# Fitting an antibody Fv to a MutS-like domain

Exposed nonpolar side chains lay among amides, positive charges and open backbone at this site. A binder had to cover the greasy patches while offering partners to the polar groups it took out of water. The target was a bacterial DNA mismatch repair protein MutS-like N-terminal domain-containing protein. All structures and binding effects described here were computed, not measured.

Target sequence: MIAKKLINRYKELKQQVPDCILVMQVGIFMQVMNDDAHTIAELTGLQLQMGGDVNQPVVVGGFPHSGLNKYVGLLVREGHSVAVALQDEQKERHIREIIRVEIQKL

Starting Fv: VH: EVKLEESGGGLVQPGGSMKLSCAASGFTLSKHEMNWVRQSPEKGLEWVAEIEEKSFNGAIYYAESVKERFTILRDDSKSSVYLQMNSLRAEDTGIYYCSRINIVSETRREAAMDVWGAGTTVTVSS VL: DIQMTQSPTSLSASVGETVTITCRTSENVFFLLTWYQQKQGKSPQVLVYNAKNLADGVPSRFSGSGSGTQYSLKINSLQPEDFGTYYCQHLFDTPLTFGGGTKLEIK

Here is the predicted structure of the unmutated complex.
Amino acid sequence: MIAKKLINRYKELKQQVPDCILVMQVGIFMQVMNDDAHTIAELTGLQLQMGGDVNQPVVVGGFPHSGLNKYVGLLVREGHSVAVALQDEQKERHIREIIRVEIQKL
Amino acid sequence: EVKLEESGGGLVQPGGSMKLSCAASGFTLSKHEMNWVRQSPEKGLEWVAEIEEKSFNGAIYYAESVKERFTILRDDSKSSVYLQMNSLRAEDTGIYYCSRINIVSETRREAAMDVWGAGTTVTVSS
Amino acid sequence: DIQMTQSPTSLSASVGETVTITCRTSENVFFLLTWYQQKQGKSPQVLVYNAKNLADGVPSRFSGSGSGTQYSLKINSLQPEDFGTYYCQHLFDTPLTFGGGTKLEIK
């Protein structure tokens, strides 16, 4: 199932960037899952829905890929590092950008 | 008024080439993903190609049946999208529509191909 | 590619009947499912987007439902102007494939 493959790919990429909110492109939308979905929804009002199956439920949120810069900016302003995964023309998804937020000390 | 207008269809021999145009008016083309869809009595509606807005990534996707023969292009300064068709086959015969994807919500996954042109007919016949 | 299986291929019904057209997807499309109506000689028009949202101006006798891989379009109290061909399409990921269509004929 493509949906199961996409959930597994999200988890796989998240393991590479456990300290970032991961936004992953699927078609015309950027998607977030589980804890990252809850975090972005709390900050932005993004609507969430349940995905996956009964045995492996997944919380999913998404926003249009045209809004990527807006959402990344909001997350970074609130102190969250962000990883952006894009699909290529073969629909393989790879992390293409990581924006890390540094903690300032006085 | 939001409008799309296709042109450039006609009769062509197998192996020939043809370029379709799609003129957009009433909206900012550069903010939209654009698509070509074709229709024949045998296959019904068939998605052909998509081009992303350049401000995001400009990625291009093709149906397997047209890959490496067709090229989708956009010229945002002319509010136009094109489909260059090479090595045409009889099965490419049909009505060709351009369509935009419209984002219905910024906070939900909601979208539609809400605007279609009237179509332009391509006939590939020996 | 996500395969779109639409049934029935054709349907005859009388004015006032309720009909249901189904679209089965080979994979979950997460509600990104659009229903179109096409009248003879016209381009397709959106009836329902995101599985259940009526497009502006569409009569309330049309309704969409479903989730995952199973979606339906229901027409209550069929009217003479409802004849034509109906298509489903997903907008989940490219290729943005269509169902094979359902030709609705009024008896």

Numbering runs sequentially along each chain. The prefixes H: and L: mark the binder's heavy and light chains, and unprefixed residues belong to the target. Each trial was made from, and compared with, the best design so far, called the template.

## 1. Trial at H:107

The substitution was T to D at position H:107, in CDR-H3, whose backbone hydrogen-bonded to that of Q47. Predicted affinity held steady, and the template stayed. The aspartate only grazed Q47 and its neighbours, suggesting that little depended on this contact.

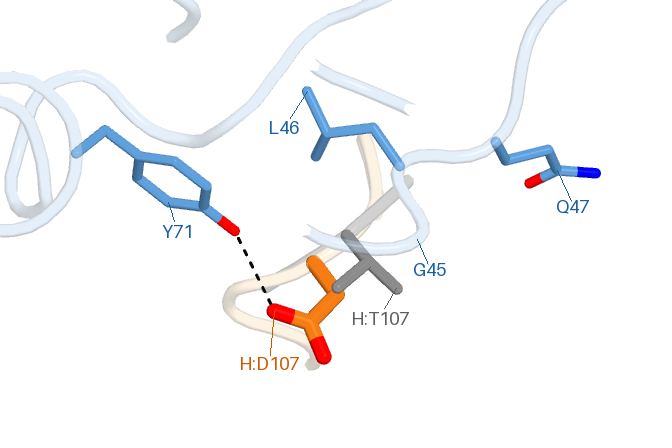
T to D at H:107 near G45, L46, Q47 and Y71, with the old side chain gray, the new one orange and target residues blue. In every panel, a dashed line is a polar contact in that particular model; only those that persist from model to model count as bonds in the text.

## 2. Trial at H:103 and H:105

This trial paired I to L at position H:103 with S to Q at H:105. The isoleucine had packed against P64, which the serine brushed. Predicted affinity fell. Leucine added I28 and F29 and glutamine remained peripheral, while H:E33 lost H65 and H:I60 lost its hydrogen bond to E89. Extra local packing may have unsettled the fit elsewhere.

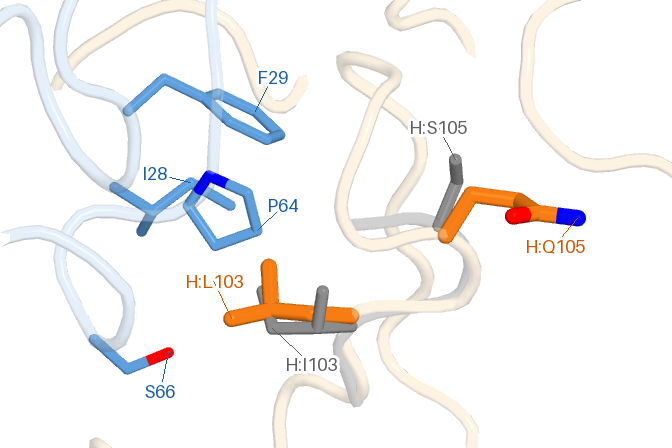
I to L at H:103 and S to Q at H:105, with I28, F29, P64 and S66.

## 3. Trial at L:31 and L:94

F to G at position L:31 accompanied T to Y at L:94, in CDR-L3. The phenylalanine had skimmed Q49, and the threonine made a backbone hydrogen bond to K91. The variant was expected to be a stronger binder and became the template. Glycine made no lasting contact, while tyrosine kept the bond and covered G27 and I28. A ring plausibly suited that nonpolar patch, though the substitutions were not separated and several heavy-chain hydrogen bonds also shifted.

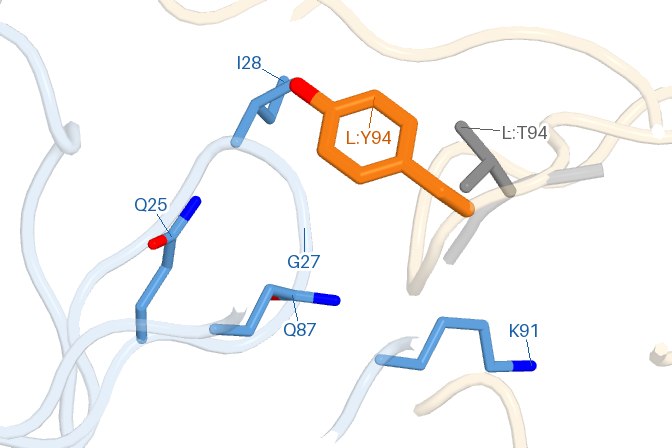
T to Y at L:94, with G27, I28, Q87 and K91.

## 4. Trial at H:56

F to T at position H:56 replaced a CDR-H2 ring lying against H65, L68 and L86. Predicted affinity rose, and the substitution was carried forward. Threonine retained only H65. The contacts did not explain the gain, but the leucine packing was apparently dispensable.

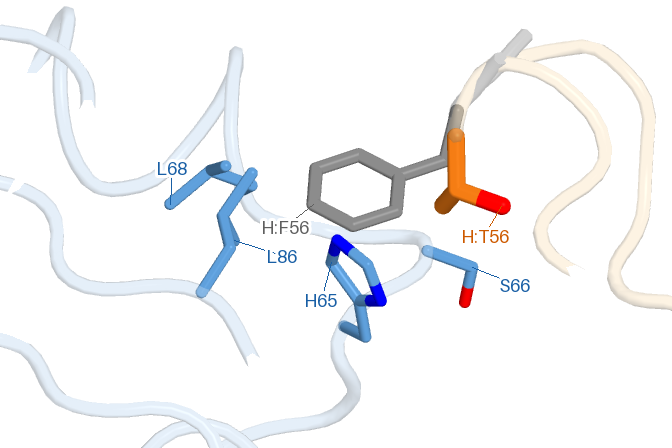
F to T at H:56, with H65, S66, L68 and L86.

## 5. Trial at L:91 and L:92

L to T at position L:91 came with F to Y at L:92. The leucine had lightly touched I28 and F29, and the phenylalanine packed against L6 and V26. A weaker binder was predicted. Threonine stayed marginal, tyrosine added Q31, and H:E106 slipped off P64. Both substitutions put hydroxyls near nonpolar surface, where shedding water may have gone unrewarded.

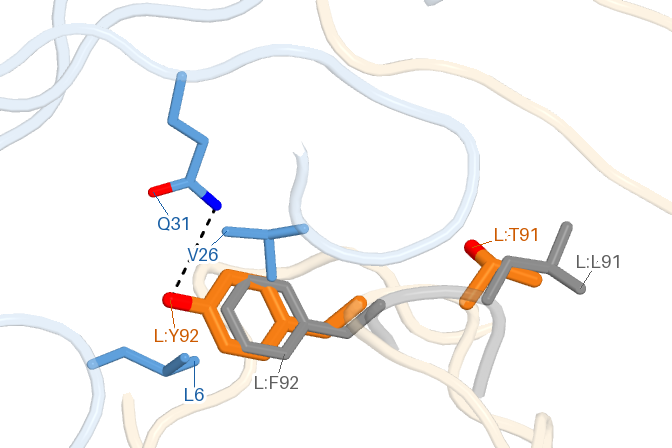
F to Y at L:92 and L to T at L:91, with L6, V26 and Q31.

## 6. Trial at H:109 and L:93

The substitutions were R to Q at position H:109 and D to F at L:93. Arginine had rested on F29 and G62 and hydrogen-bonded to Q49. Aspartate had touched V26, hydrogen-bonded to Q87 and the G27 backbone, and formed a salt bridge with R93. Predicted affinity fell sharply. Glutamine kept the packing without the Q49 bond, and phenylalanine merely leaned on Q87, K91 and R93. Leaving that polar cluster without its carboxylate was a likely cost.

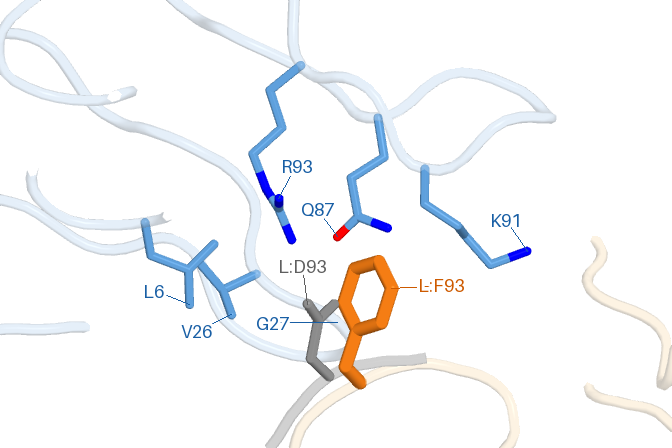
D to F at L:93, with V26, G27, Q87, K91 and R93.

## 7. Trial at H:103, H:106 and L:28

This trial combined I to V at position H:103, E to S at H:106 and N to R at L:28. Isoleucine and glutamate had packed against P64, the glutamate also pairing with K70 and hydrogen-bonding to Y71. Asparagine had grazed M1. The variant was expected to be a much weaker binder. No reliable pose emerged, so any cause was uncertain, though serine lacked glutamate's reach and charge.

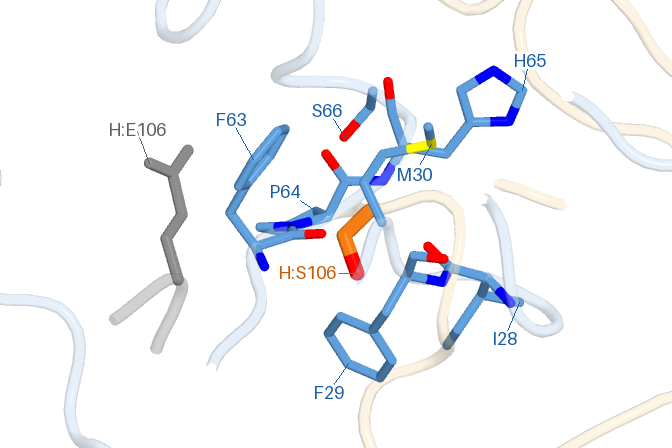
E to S at H:106, laid onto the template's pose near F63, P64, H65 and S66.

## 8. Trial at H:56 and H:101

T to V at position H:56 was joined by I to F at H:101, residues that had contacted H65 and I28, respectively. Predicted affinity dropped. Valine added S66 and phenylalanine stayed on I28, but H:E52 lost its Q25 bond and L:Y94 its K91 packing. The larger ring may have crowded its neighbours, or the threonine hydroxyl may have mattered.

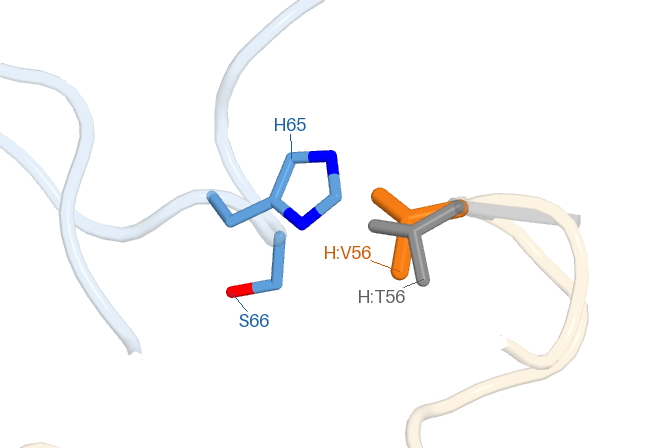
T to V at H:56, with H65 and S66.

## 9. Trial at H:56, H:107 and H:109

Here T to W at position H:56 came with T to D at H:107 and R to M at H:109. H:T56 had touched H65, H:T107 had met G45, L46 and Q47, and H:R109 had engaged F29, G62 and Q49. Predicted affinity was essentially unchanged, so the template stayed. Tryptophan spread across M30, H65, L68 and L86, aspartate kept the Q47 backbone bond, and methionine traded Q49 for Q31. Gains and losses may have cancelled.

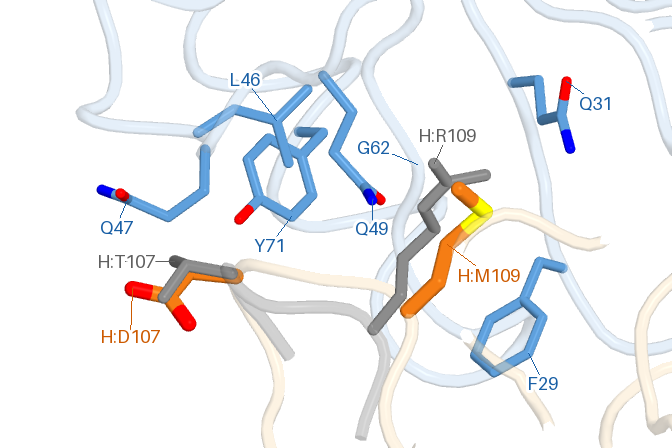
R to M at H:109 and T to D at H:107, with F29, Q31, Q47, Q49 and G62.

## 10. Trial at H:52 and H:55

E to P at position H:52 was paired with S to Y at H:55. Glutamate had hydrogen-bonded to Q25 and H65, while serine brushed S66. The variant was expected to bind about as well and was not kept. Proline made no stable contact and tyrosine only skimmed N69. The lost bonds perhaps offered little advantage over bonds to water.

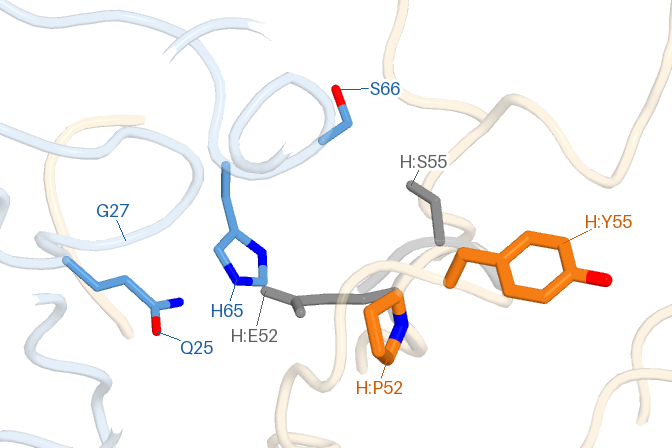
E to P at H:52 and S to Y at H:55, with Q25, H65 and S66.

## 11. Trial at L:91 and L:94

L to Y at position L:91 accompanied Y to D at L:94. The leucine had grazed I28 and F29, and the tyrosine covered G27, I28 and K91. A far weaker binder was predicted. The new tyrosine reached F29, while the aspartate bonded to Q87, which L:D93 released. Uncovering I28 and placing carboxylates side by side could both have hurt.

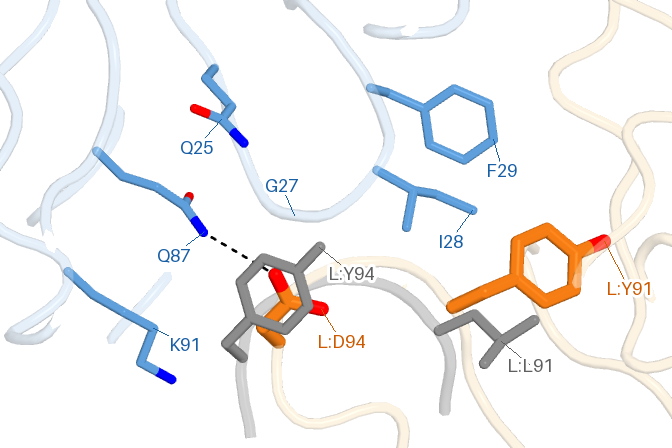
Y to D at L:94 and L to Y at L:91, with G27, I28, F29, Q87 and K91.

## 12. Trial at H:50, H:103 and L:94

The substitutions were E to L at position H:50, I to D at H:103 and Y to D at L:94. Glutamate had barely reached I28, isoleucine sat on P64, and tyrosine lay over G27, I28 and K91. Predicted affinity fell steeply. With no trustworthy pose, charge against nonpolar surface was only a tentative explanation.

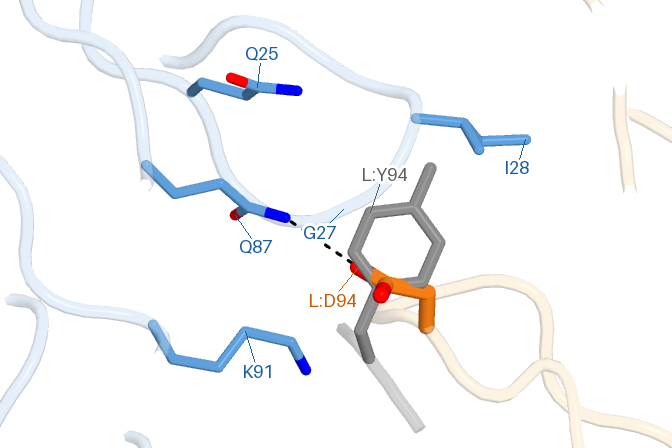
Y to D at L:94, with G27, I28, Q87 and K91.

## 13. Trial at H:53

E to R at position H:53 reversed the charge of a residue touching S66. Predicted affinity declined. Arginine still met S66, but H:E106 lost its P64 packing and H:T107 left G45. An added positive charge may have been unwelcome on the helix bearing K70.

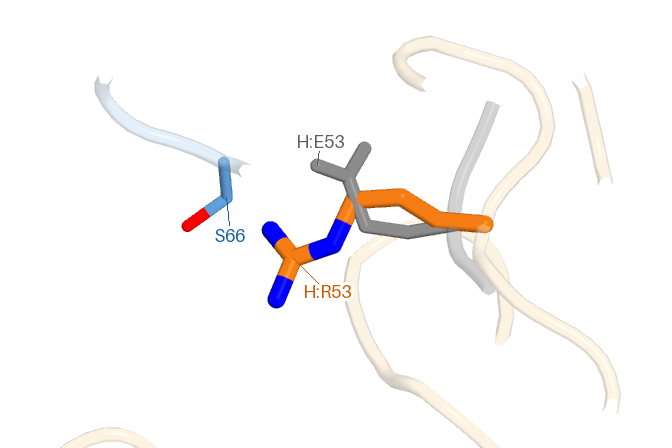
E to R at H:53, with S66.

## 14. Trial at H:107, H:109 and L:30

T to D at position H:107 and R to M at H:109 came with F to L at L:30. Threonine had met G45, L46 and Q47, arginine F29, G62 and Q49, and phenylalanine Q49, G51 and V60. The result was expected to be a stronger binder and became the template. Aspartate held the Q47 backbone, and methionine packed on F29, Q31 and G62. L:L30 made a backbone hydrogen bond to Q49, and L:N28 bonded to the G52 backbone. The smaller leucine may have let CDR-L1 settle, although trial 9, which shared the heavy-chain pair, also differed at H:56.

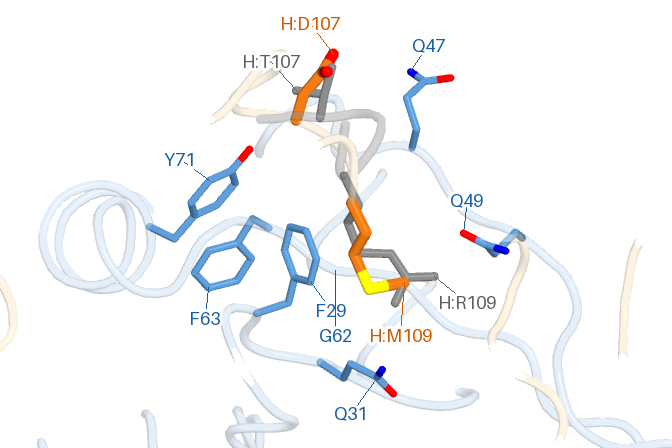
R to M at H:109 and T to D at H:107, with F29, Q31, Q47, Q49 and G62.

## 15. Trial at L:28

N to R at position L:28 replaced a residue hydrogen-bonded to the backbones of M1 and G52. Predicted affinity scarcely moved, and the template stayed. Arginine only brushed A3 and G52, and L:L30 lost its Q49 bond. These bonds therefore seemed inessential, which also pointed toward the heavy-chain substitutions as the trouble in trial 7.

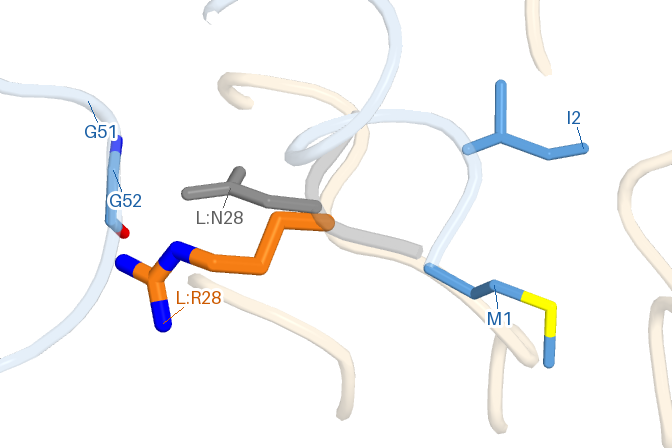
N to R at L:28, with M1, I2, G51 and G52.

## What the predictions favored

The best design came from trial 14, retaining the substitutions of trials 3 and 4. It had a confidently modelled interface and was expected to bind far more strongly than the start.

Final Fv: VH: EVKLEESGGGLVQPGGSMKLSCAASGFTLSKHEMNWVRQSPEKGLEWVAEIEEKSTNGAIYYAESVKERFTILRDDSKSSVYLQMNSLRAEDTGIYYCSRINIVSEDRMEAAMDVWGAGTTVTVSS VL: DIQMTQSPTSLSASVGETVTITCRTSENVLGLLTWYQQKQGKSPQVLVYNAKNLADGVPSRFSGSGSGTQYSLKINSLQPEDFGTYYCQHLFDYPLTFGGGTKLEIK

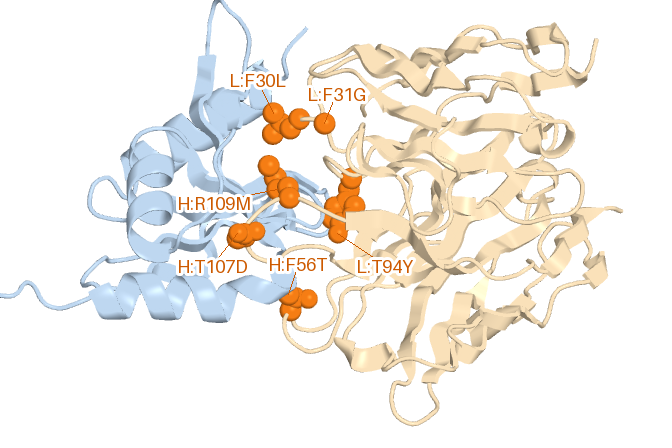
The final complex, with the target pale blue, the binder pale orange and side chains differing from the start as orange spheres.

The predictions favored nonpolar cover for the target's greasy patches: L:Y94 and H:I101 on I28, H:M109 and L:L32 on F29, H:I103 on P64, and L:F92 on L6 and V26. They also favored a carboxylate at L:93 facing Q87 and R93, glutamates retained at H:53 and H:106, threonine over phenylalanine at H:56, and leucine at L:30 alongside aspartate at H:107. Most of these preferences rested on combined substitutions.

The changes to avoid were aspartate at L:94 or H:103, a ring replacing L:D93 or H:I101, added hydroxyls at L:91 and L:92, and arginine at H:53. Extra contacts alone did not reliably raise predicted affinity.